The target was a DUF3617 family protein from Sedimenticola: MLYHLTLTTILLLLSVASHAEGIKLTPGKWQIEVTSSMSMMPQPIIKKLEECITADQLSPAELMKDTGSCKVSDINSSGNKLSWKMICKHHGGEMAGSGQFTSQGSQMNGQMEMAMDLSGQKLTILNKWSGKRMGPCN

The starting binder was a nanobody, numbered sequentially along its chain: QVQLQESGGGLVQPGGSLRLSCAASGSIFDYQMLGWYRQPPGKQREWVATILLGGVTIYADSVKGRFAISRDNAKNTVYLQMNDLKPEDTAVYYCNALNPFRSSWGQGTQVTVSS

The predicted pose of the binder on its target:
């Protein structure tokens, strides 16, 4: 799930070089479709949304910052592609997963897979998203 | 991030029933997993039940057949119906909303089962 960031906030966070790995995004008004699949559900759930994205870069650190207990590793950034792994601590166990993201100018695609063990019952969640830039925010 | 508030706890005799509610300050539709956890006295927090965004429910073996989790998306509320309560069910019960990016917890509600 992508969240709107204000340009003012992003400008105050520049200059941390060691975690600047990310992928470029064109700022603007985006239409985003998120498809959520879970190992115990017969059909995925689809949600469509519009977002004004003011950031010109997206990184795994920014995607994960609100979880508080996730560690991101194996970050690979090459051209317009980004991949990573993550482990999140959670009361009742750990969630482990991986993600990937691709940006091609006015189009973006990504996915994130997480696995959790709930007292011996394995649960997997796959989120896929795709987005199109529709123009400037107004 | 959604804010969660549990209610419905209290003192009940063995064999009794309670219904817990978890009210959310915003849409719970953004969270793939909604759940109940509990912390018995002197023990670690443990998983109780989960309801997935599509409505599938999963239970810990210790509560299966006695507890039922449900949700009302229009009211942004998750419920835990607890039947045939036992002293071992005594704990602080916590509601959780989870997706790959965020985890939100309530402050908990006390359930005490004693004769």
């Amino acid at each position: 799930m992508l969240y709107h960031l204000t340009l003012t906030t992003i400008l105050l966070l520049l200059s941390v070089a060691s975690h600047a790995e990310g992928i470029k995004l064109t700022p603007g008004k985006w239409q985003i479709e998120v498809t959520s699949s879970m190992s115990m559900m017969p059909q995925p759930i689809i949600k469509k949304l519009e977002e004004c994205i003011t950031a010109d870069q997206l990184s795994p650190a920014e995607l994960m910052k609100d979880t508080g207990s996730c560690k991101v590793s194996d970050i690979n950034s090459s051209g317009n592609k980004l991949s990573w792994k993550m482990i999140c601590k959670h009361h009742g166990g750990e969630m482990a997963g991986s993600g990937q993201f691709t940006s091609q100018g006015s189009q973006m695609n990504g996915q994130m897979e997480m696995a959790m063990d709930l007292s011996g019952q394995k649960l997997t969640i796959l989120n896929k998203w795709s987005g199109k830039r529709m123009g400037p925010c107004n | 991030q959604v804010q969660l508030q549990e209610s419905g706890g209290g003192l009940v005799q063995p064999g009794g029933s309670l219904r817990l509610s978890c009210a959310a300050s915003g849409s719970i539709f953004d969270y793939q997993m909604l759940g109940w956890y509990r912390q018995p006295p002197g023990k670690q927090r443990e998983w109780v039940a989960t309801i997935l965004l599509g409505g599938v429910t999963i239970y810990a073996d210790s509560v299966k057949g006695r507890f039922a989790i449900s949700r009302d998306n229009a009211k942004n509320t998750v419920y835990l119906q607890m039947n045939d309560l036992k002293p071992e069910d005594t704990a602080v019960y916590y509601c959780n909303a989870l997706n790959p990016f965020r985890s939100s917890w309530g402050q908990g509600t006390q359930v005490t089962v004693s004769s």

All structures and outcomes described here came from a prediction model, and real binding may differ.

The first mutant combined Q32E in CDR1 with S103N in CDR3. Q32 had rested against the target's M38 and I125 and hydrogen-bonded to its N127, while S103 only grazed target H90. Predicted binding was essentially unchanged, so the starting design remained the parent sequence. E32 kept the bond to N127 and added a hydrogen bond to S36 and a salt bridge to K47 on the target. However, the nanobody shifted and its M33 lost contact with target L123 and I125, which may have offset the polar gains.

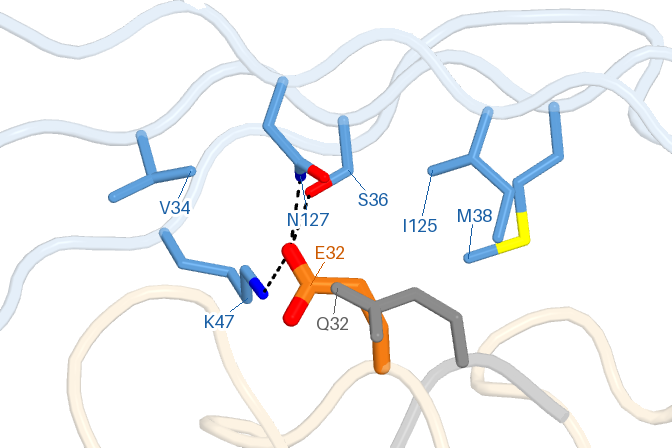
Q32E is shown near target S36, K47 and N127, with the old side chain gray, the new one orange and target residues blue. The close-ups each come from a single predicted structure, whose polar contacts are dashed; the text counts only contacts that most of the models share.

L53M and V56Q both altered CDR2, where L53 had touched the target's I45 and V56 had lain against its M40 and M41. This mutant outperformed the starting design in silico and became the parent sequence. M53 retained I45 and also reached target M38 and M41, while Q56 had the same partners as the valine. A longer, flexible methionine plausibly fitted this greasy patch better, although neither mutation was tested alone.

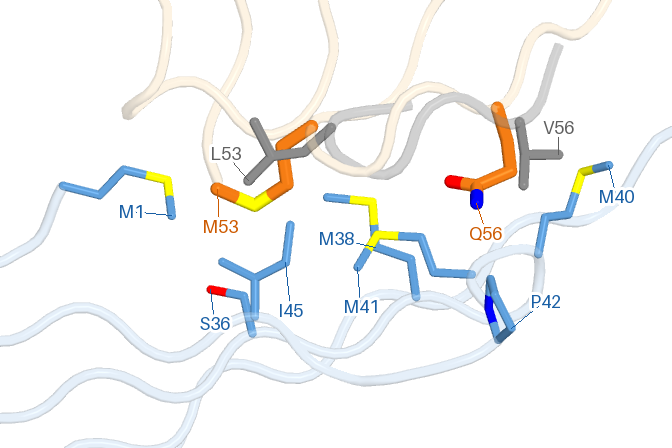
L53M and V56Q are shown with target M38, M40, M41 and I45.

Next, D30W in CDR1 was paired with M53Y. D30 had formed a salt bridge with the target's K47 and touched its M1, and M53 had spanned target M38, M41 and I45. Predicted affinity was lower, and the pair was dropped. W30 leaned on target V34 and K47 but had no charge to pair with the lysine, while Y53 kept the methionine's partners. The nanobody also moved, its M33 leaving target L123 and meeting H91. The lost salt bridge or the added bulk could have been responsible.

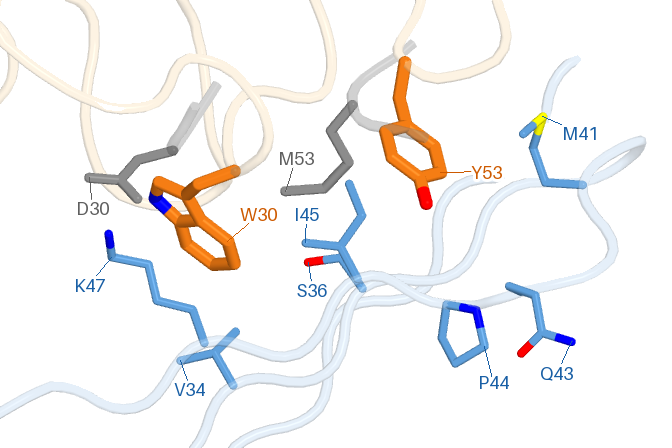
M53Y and D30W are shown with target V34, M41, I45 and K47.

Q32F came on its own, replacing the glutamine that contacted target M38 and hydrogen-bonded to N127. It was predicted to diminish binding and was not kept. The ring found hydrophobic company in the target's M38, M95, L123 and I125, but the bond to N127 vanished and the binder's M33 again traded L123 for H91. Extra nonpolar contact apparently did not make up for losing a polar partner and displacing the neighboring residue.

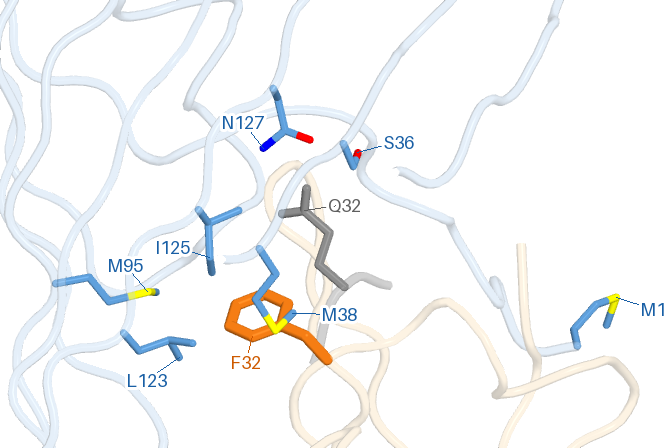
Q32F is shown among target M38, M95, L123, I125 and N127.

I58A in CDR2 was then combined with F101V in CDR3. I58 had sat against the target's M40, and F101 had nestled among its L63, M64 and M112. The mutant scored far below the parent sequence and was discarded. The model could not place it reliably on the target, so no new contacts could be read. Trimming hydrophobic side chains in separate parts of the interface may have removed too much support, but their individual roles were unresolved.

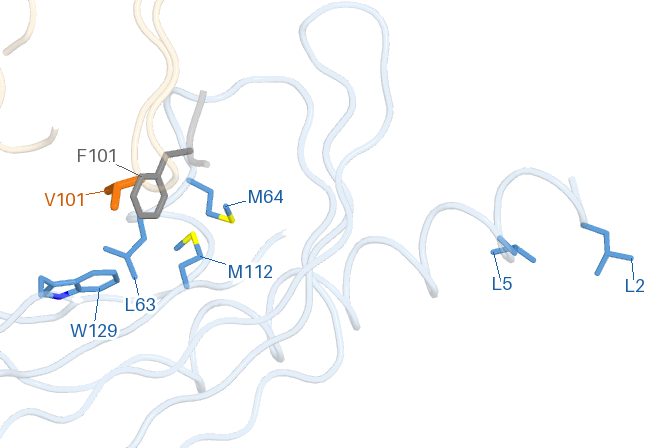
The site of F101V is shown with target L63, M64 and M112.

Another mutant carried Q32I and F101M, changing both the glutamine bonded to target N127 and the ring beside target L63, M64 and M112. Predicted binding was much weaker, and the parent sequence stayed. I32 touched target M38 and I125 but could not hydrogen-bond through its side chain, while M101 reached M112 and W129 without L63 or M64. As the nanobody repositioned, its M53 lost target M38 and its Q56 lost M40 and M41. The cost therefore seemed to extend into CDR2, well beyond the mutated positions.

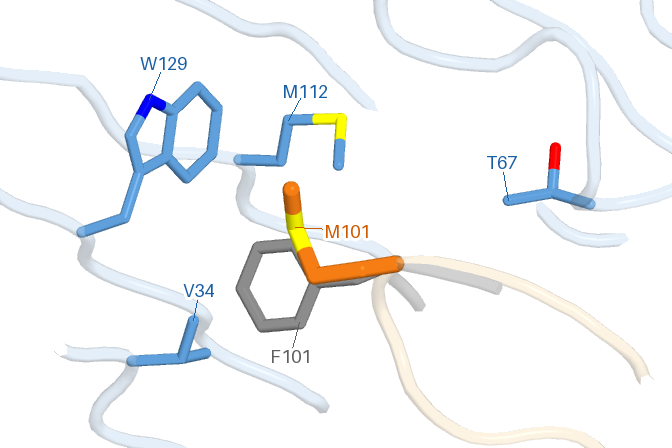
F101M is shown near target M112 and W129, with the old binder laid onto the new pose.

D30E lengthened the acid that paired with target K47, and the accompanying G54S added a side chain to a CDR2 glycine that had only skimmed target M41 and I45. Together they underperformed in silico and were set aside. E30 preserved the salt bridge, and S54 lightly brushed target M38. Yet the binder settled differently, with M33 losing target L123 and framework W47 losing target L118. Either the longer acid or the loss of glycine's flexibility might have prompted this, and keeping the charge pair was not enough.

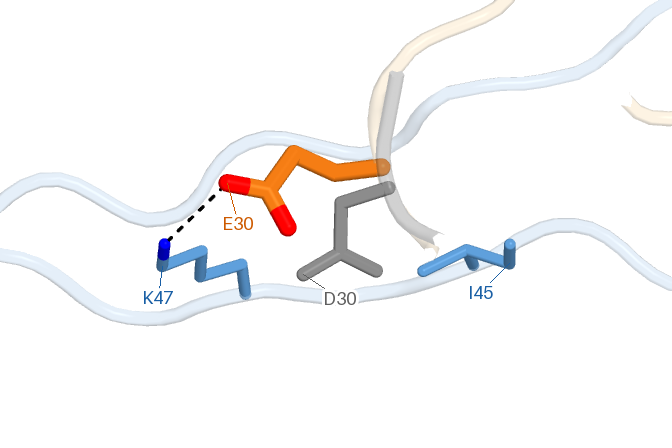
D30E is shown beside target I45 and K47, with the old binder laid onto the new pose.

I58L exchanged the isoleucine resting on target M40 for its isomer. Predicted affinity stayed about level, and I58 was retained. Leucine made the same contact with M40, suggesting that this spot accepted a hydrophobic side chain of that size however it was branched.

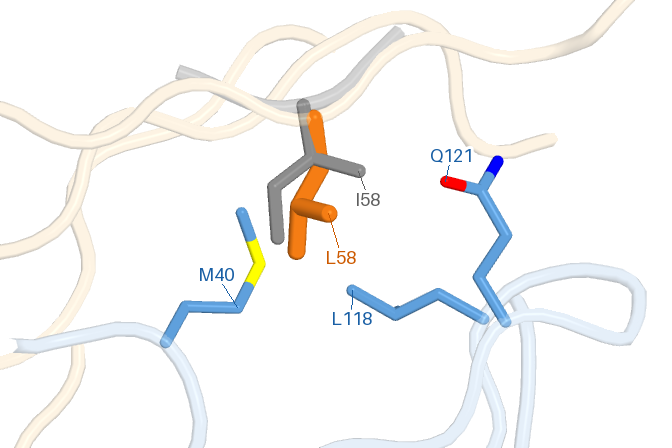
I58L is shown with target M40, L118 and Q121.

Q56R introduced a positive charge where glutamine had lain across the target's M40 and M41. It was predicted to diminish binding sharply and was rejected. No dependable binding arrangement emerged. Since both valine and glutamine had been accommodated here, the likely problem was arginine's length or its charge, which the methionines could not neutralize.

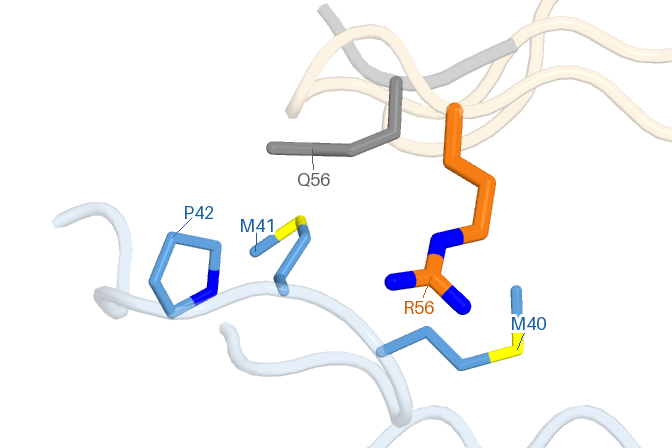
The site of Q56R is shown with target M40, M41 and P42.

Y31F in CDR1 and R102P in CDR3 changed residues with little direct involvement: Y31 had no consistent target partner, and R102 made only glancing contact with target H4. The mutant scored far below the parent sequence and was not carried forward. Its position on the target was too uncertain to interpret, and the old contacts did not explain the result. Proline restricts the backbone and may have distorted CDR3, though an effect of removing the tyrosine hydroxyl could not be excluded.

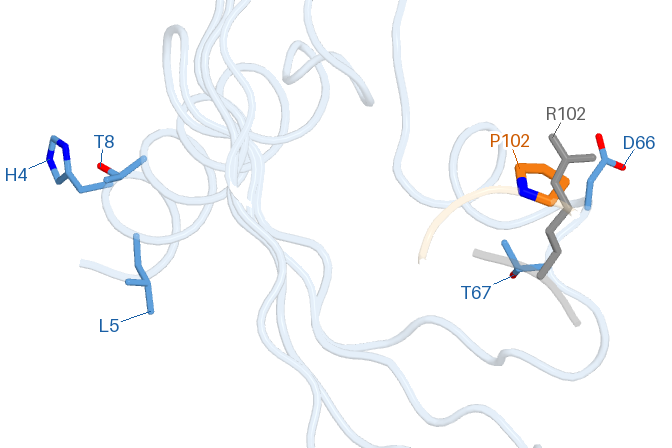
The site of R102P is shown with target H4, D66 and T67.

Q32F returned, now with Y59T in CDR2. Q32 had been bonded to the target's N127, and Y59 had made a backbone hydrogen bond to its Q121. Predicted binding was weaker, so both were left behind. F32 lay against target M114 and I125, T59 had no lasting contact, and the binder's M33 once more slid from L123 toward H91. Both hydrogen bonds were gone, but because Q32F had already been unfavorable alone, the share due to Y59T was unclear.

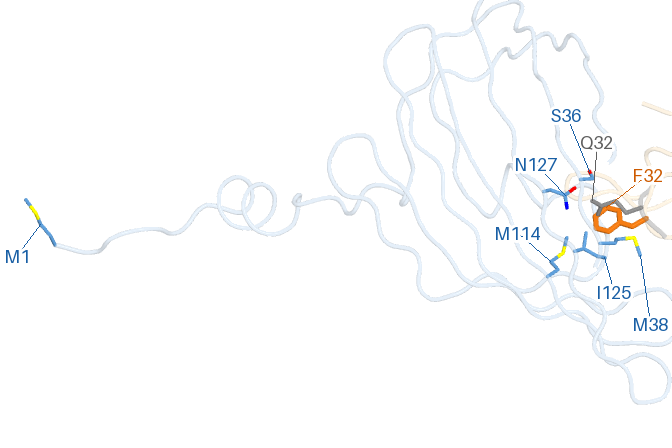
Q32F is shown with target M38, M114, I125 and N127.

Q32E was next joined by T50V in CDR2. Q32 had contacted target M38 and N127, whereas T50 had been just within reach of target L118. Predicted affinity was lower, and the parent sequence was unchanged. E32 hydrogen-bonded to the target's S36 and N127, this time without a salt bridge to K47, and V50 remained marginal to L118. Partly burying an unpaired charge may have been costly, or the threonine hydroxyl may have helped support the nanobody's own structure.

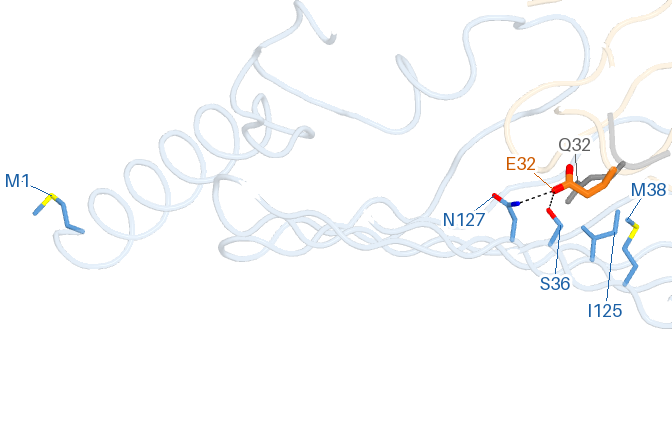
Q32E is shown with target S36, M38, I125 and N127.

F29M in CDR1 was tested with R102Y. F29 had leaned on the target's K47, and R102 had been at the fringe of its H4. This combination underperformed in silico and was dropped. M29 only brushed target I45, while Y102 found target L49. The binder moved as well, separating its M33 from target L123 and its Q56 from M41. The new tyrosine contact apparently could not compensate for these losses and for the missing ring at position 29.

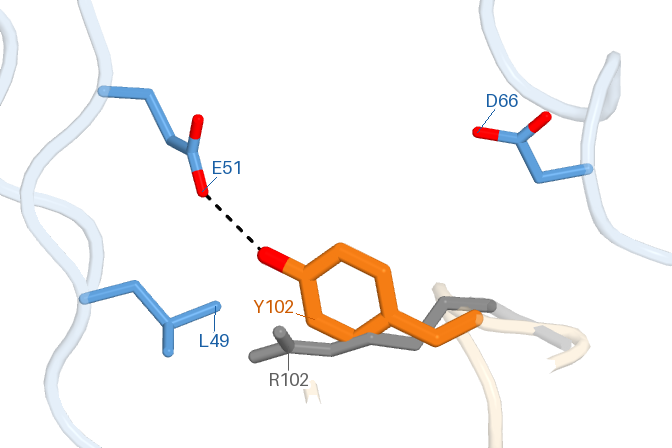
R102Y is shown near target L49, E51 and D66, with the old binder laid onto the new pose.

Q32N shortened the side chain touching target M38 and N127 by one methylene while keeping its amide. The mutation was predicted to boost binding and entered the parent sequence. N32 maintained the hydrogen bond to N127 and lay against both M38 and I125. Nearby, the binder's M33 gained target M38 and its M53 gained target S36. The shorter, uncharged amide probably let the loops sit closer while still satisfying N127, a combination that phenylalanine, isoleucine and glutamate could not offer.

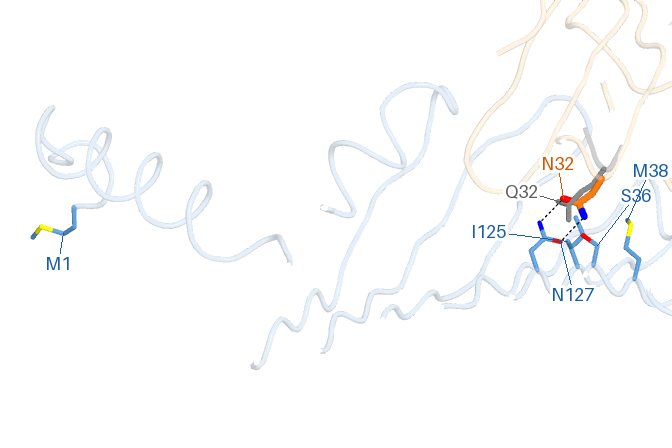
Q32N is shown with target S36, M38, I125 and N127.

M33L in CDR1 was then paired with F101T. M33 had contacted the target's M38, M116, L123 and I125, and F101 now sat against its L63, M112 and W129. Predicted binding was stronger, making this mutant the new parent sequence. L33 kept M116, L123 and I125, T101 kept L63 and M112, and the binder's P100 gained target I125. The less flexible leucine may have fitted its hydrophobic patch better, or the smaller threonine may have let CDR3 settle. An aromatic ring at 101 was evidently dispensable here, so the earlier results with valine and methionine may have depended on their companion mutations or the different background.

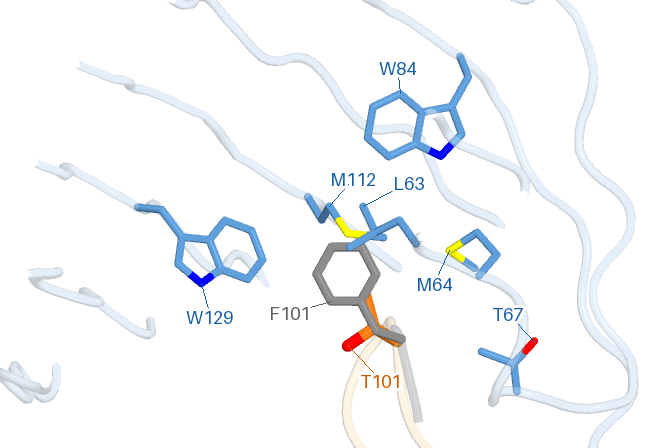
F101T is shown with target L63, M64, M112 and W129.

Y59F and T101R followed. Y59 had bonded through its backbone to target Q121, and T101 had touched target L63 and M112. The mutant scored below the parent sequence and was not adopted. F59 kept the backbone bond and R101 kept the threonine's partners, so the contacts gave no clear explanation. Placing a charge against a nonpolar surface was one plausible cost, and losing the tyrosine hydroxyl was another.

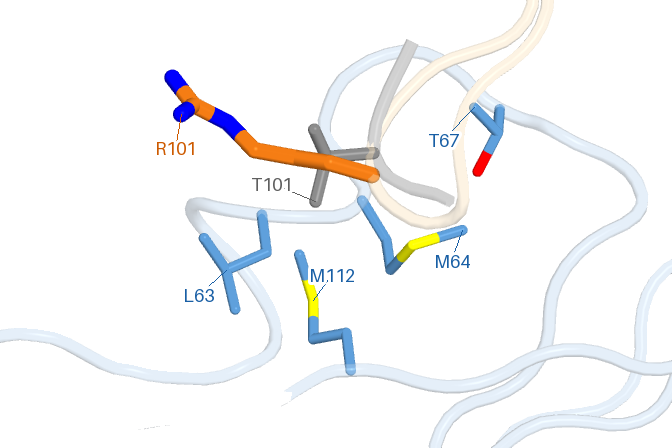
T101R is shown with target L63, M64, T67 and M112.

L98Y enlarged a CDR3 residue that rested on the target's M95 and M116. Predicted affinity was about the same, and leucine stayed. Y98 held both methionines and extended to target I125, while the binder's L52 lost target M40. The site seemed to have room for a ring, with the gain and loss perhaps cancelling.

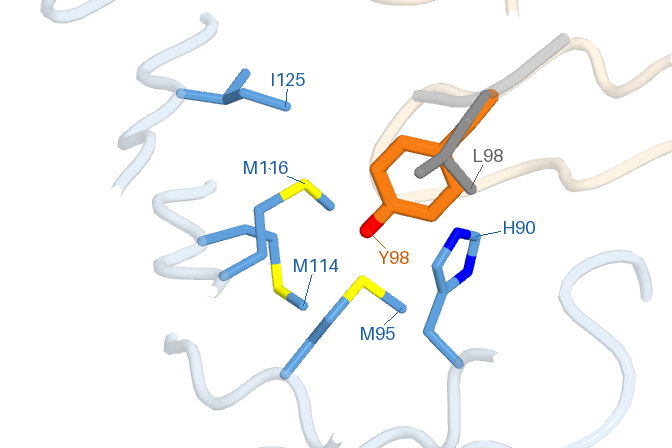
L98Y is shown with target M95, M116 and I125.

The best design carried Q32N, M33L, L53M, V56Q and F101T, and its predicted binding was far stronger than that of the starting nanobody, with a confidently modelled interface: QVQLQESGGGLVQPGGSLRLSCAASGSIFDYNLLGWYRQPPGKQREWVATILMGGQTIYADSVKGRFAISRDNAKNTVYLQMNDLKPEDTAVYYCNALNPTRSSWGQGTQVTVSS

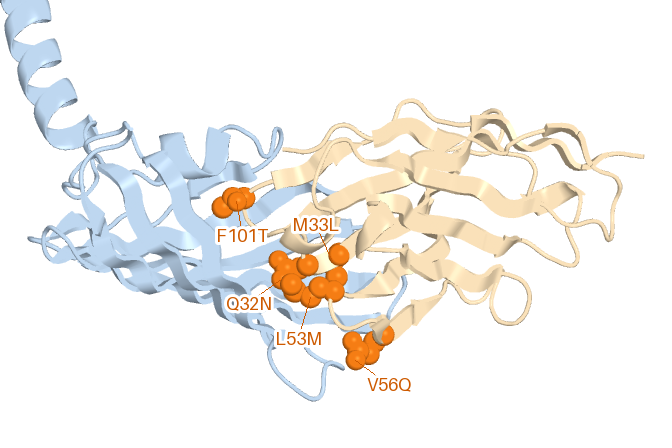
The final complex is shown with the target pale blue, the binder pale orange and the side chains that differ from the start as orange spheres.

Overall, the predictions favored covering this methionine-rich target with medium-sized, mostly hydrophobic side chains. In CDR2, L52, M53, Q56 and I58 together covered target M38, M40, M41 and I45, with flexible methionine suiting position 53 and leucine an acceptable substitute at 58. L33 in CDR1 met target M116, L123 and I125. In CDR3, L98 and P100 covered target M95, M112, M114 and M116, and compact T101 sufficed against L63 and M112. The framework contributed too, with Y37, R45 and W105 around target H90 and H91, and W47 against target L118 and S119.

The favored polar contacts were a short, neutral amide at binder position 32 for target N127, aspartate at 30 for target K47, and the backbone of Y59 for target Q121. The clearest things to avoid were phenylalanine at 32 and arginine at 56. Proline at 102, arginine at 101, alanine at 58 and large aromatics at 30 and 53 also warranted caution, though each appeared only alongside another mutation. New contacts generally brought no predicted benefit when the nanobody shifted and position 33 pulled away from target L123.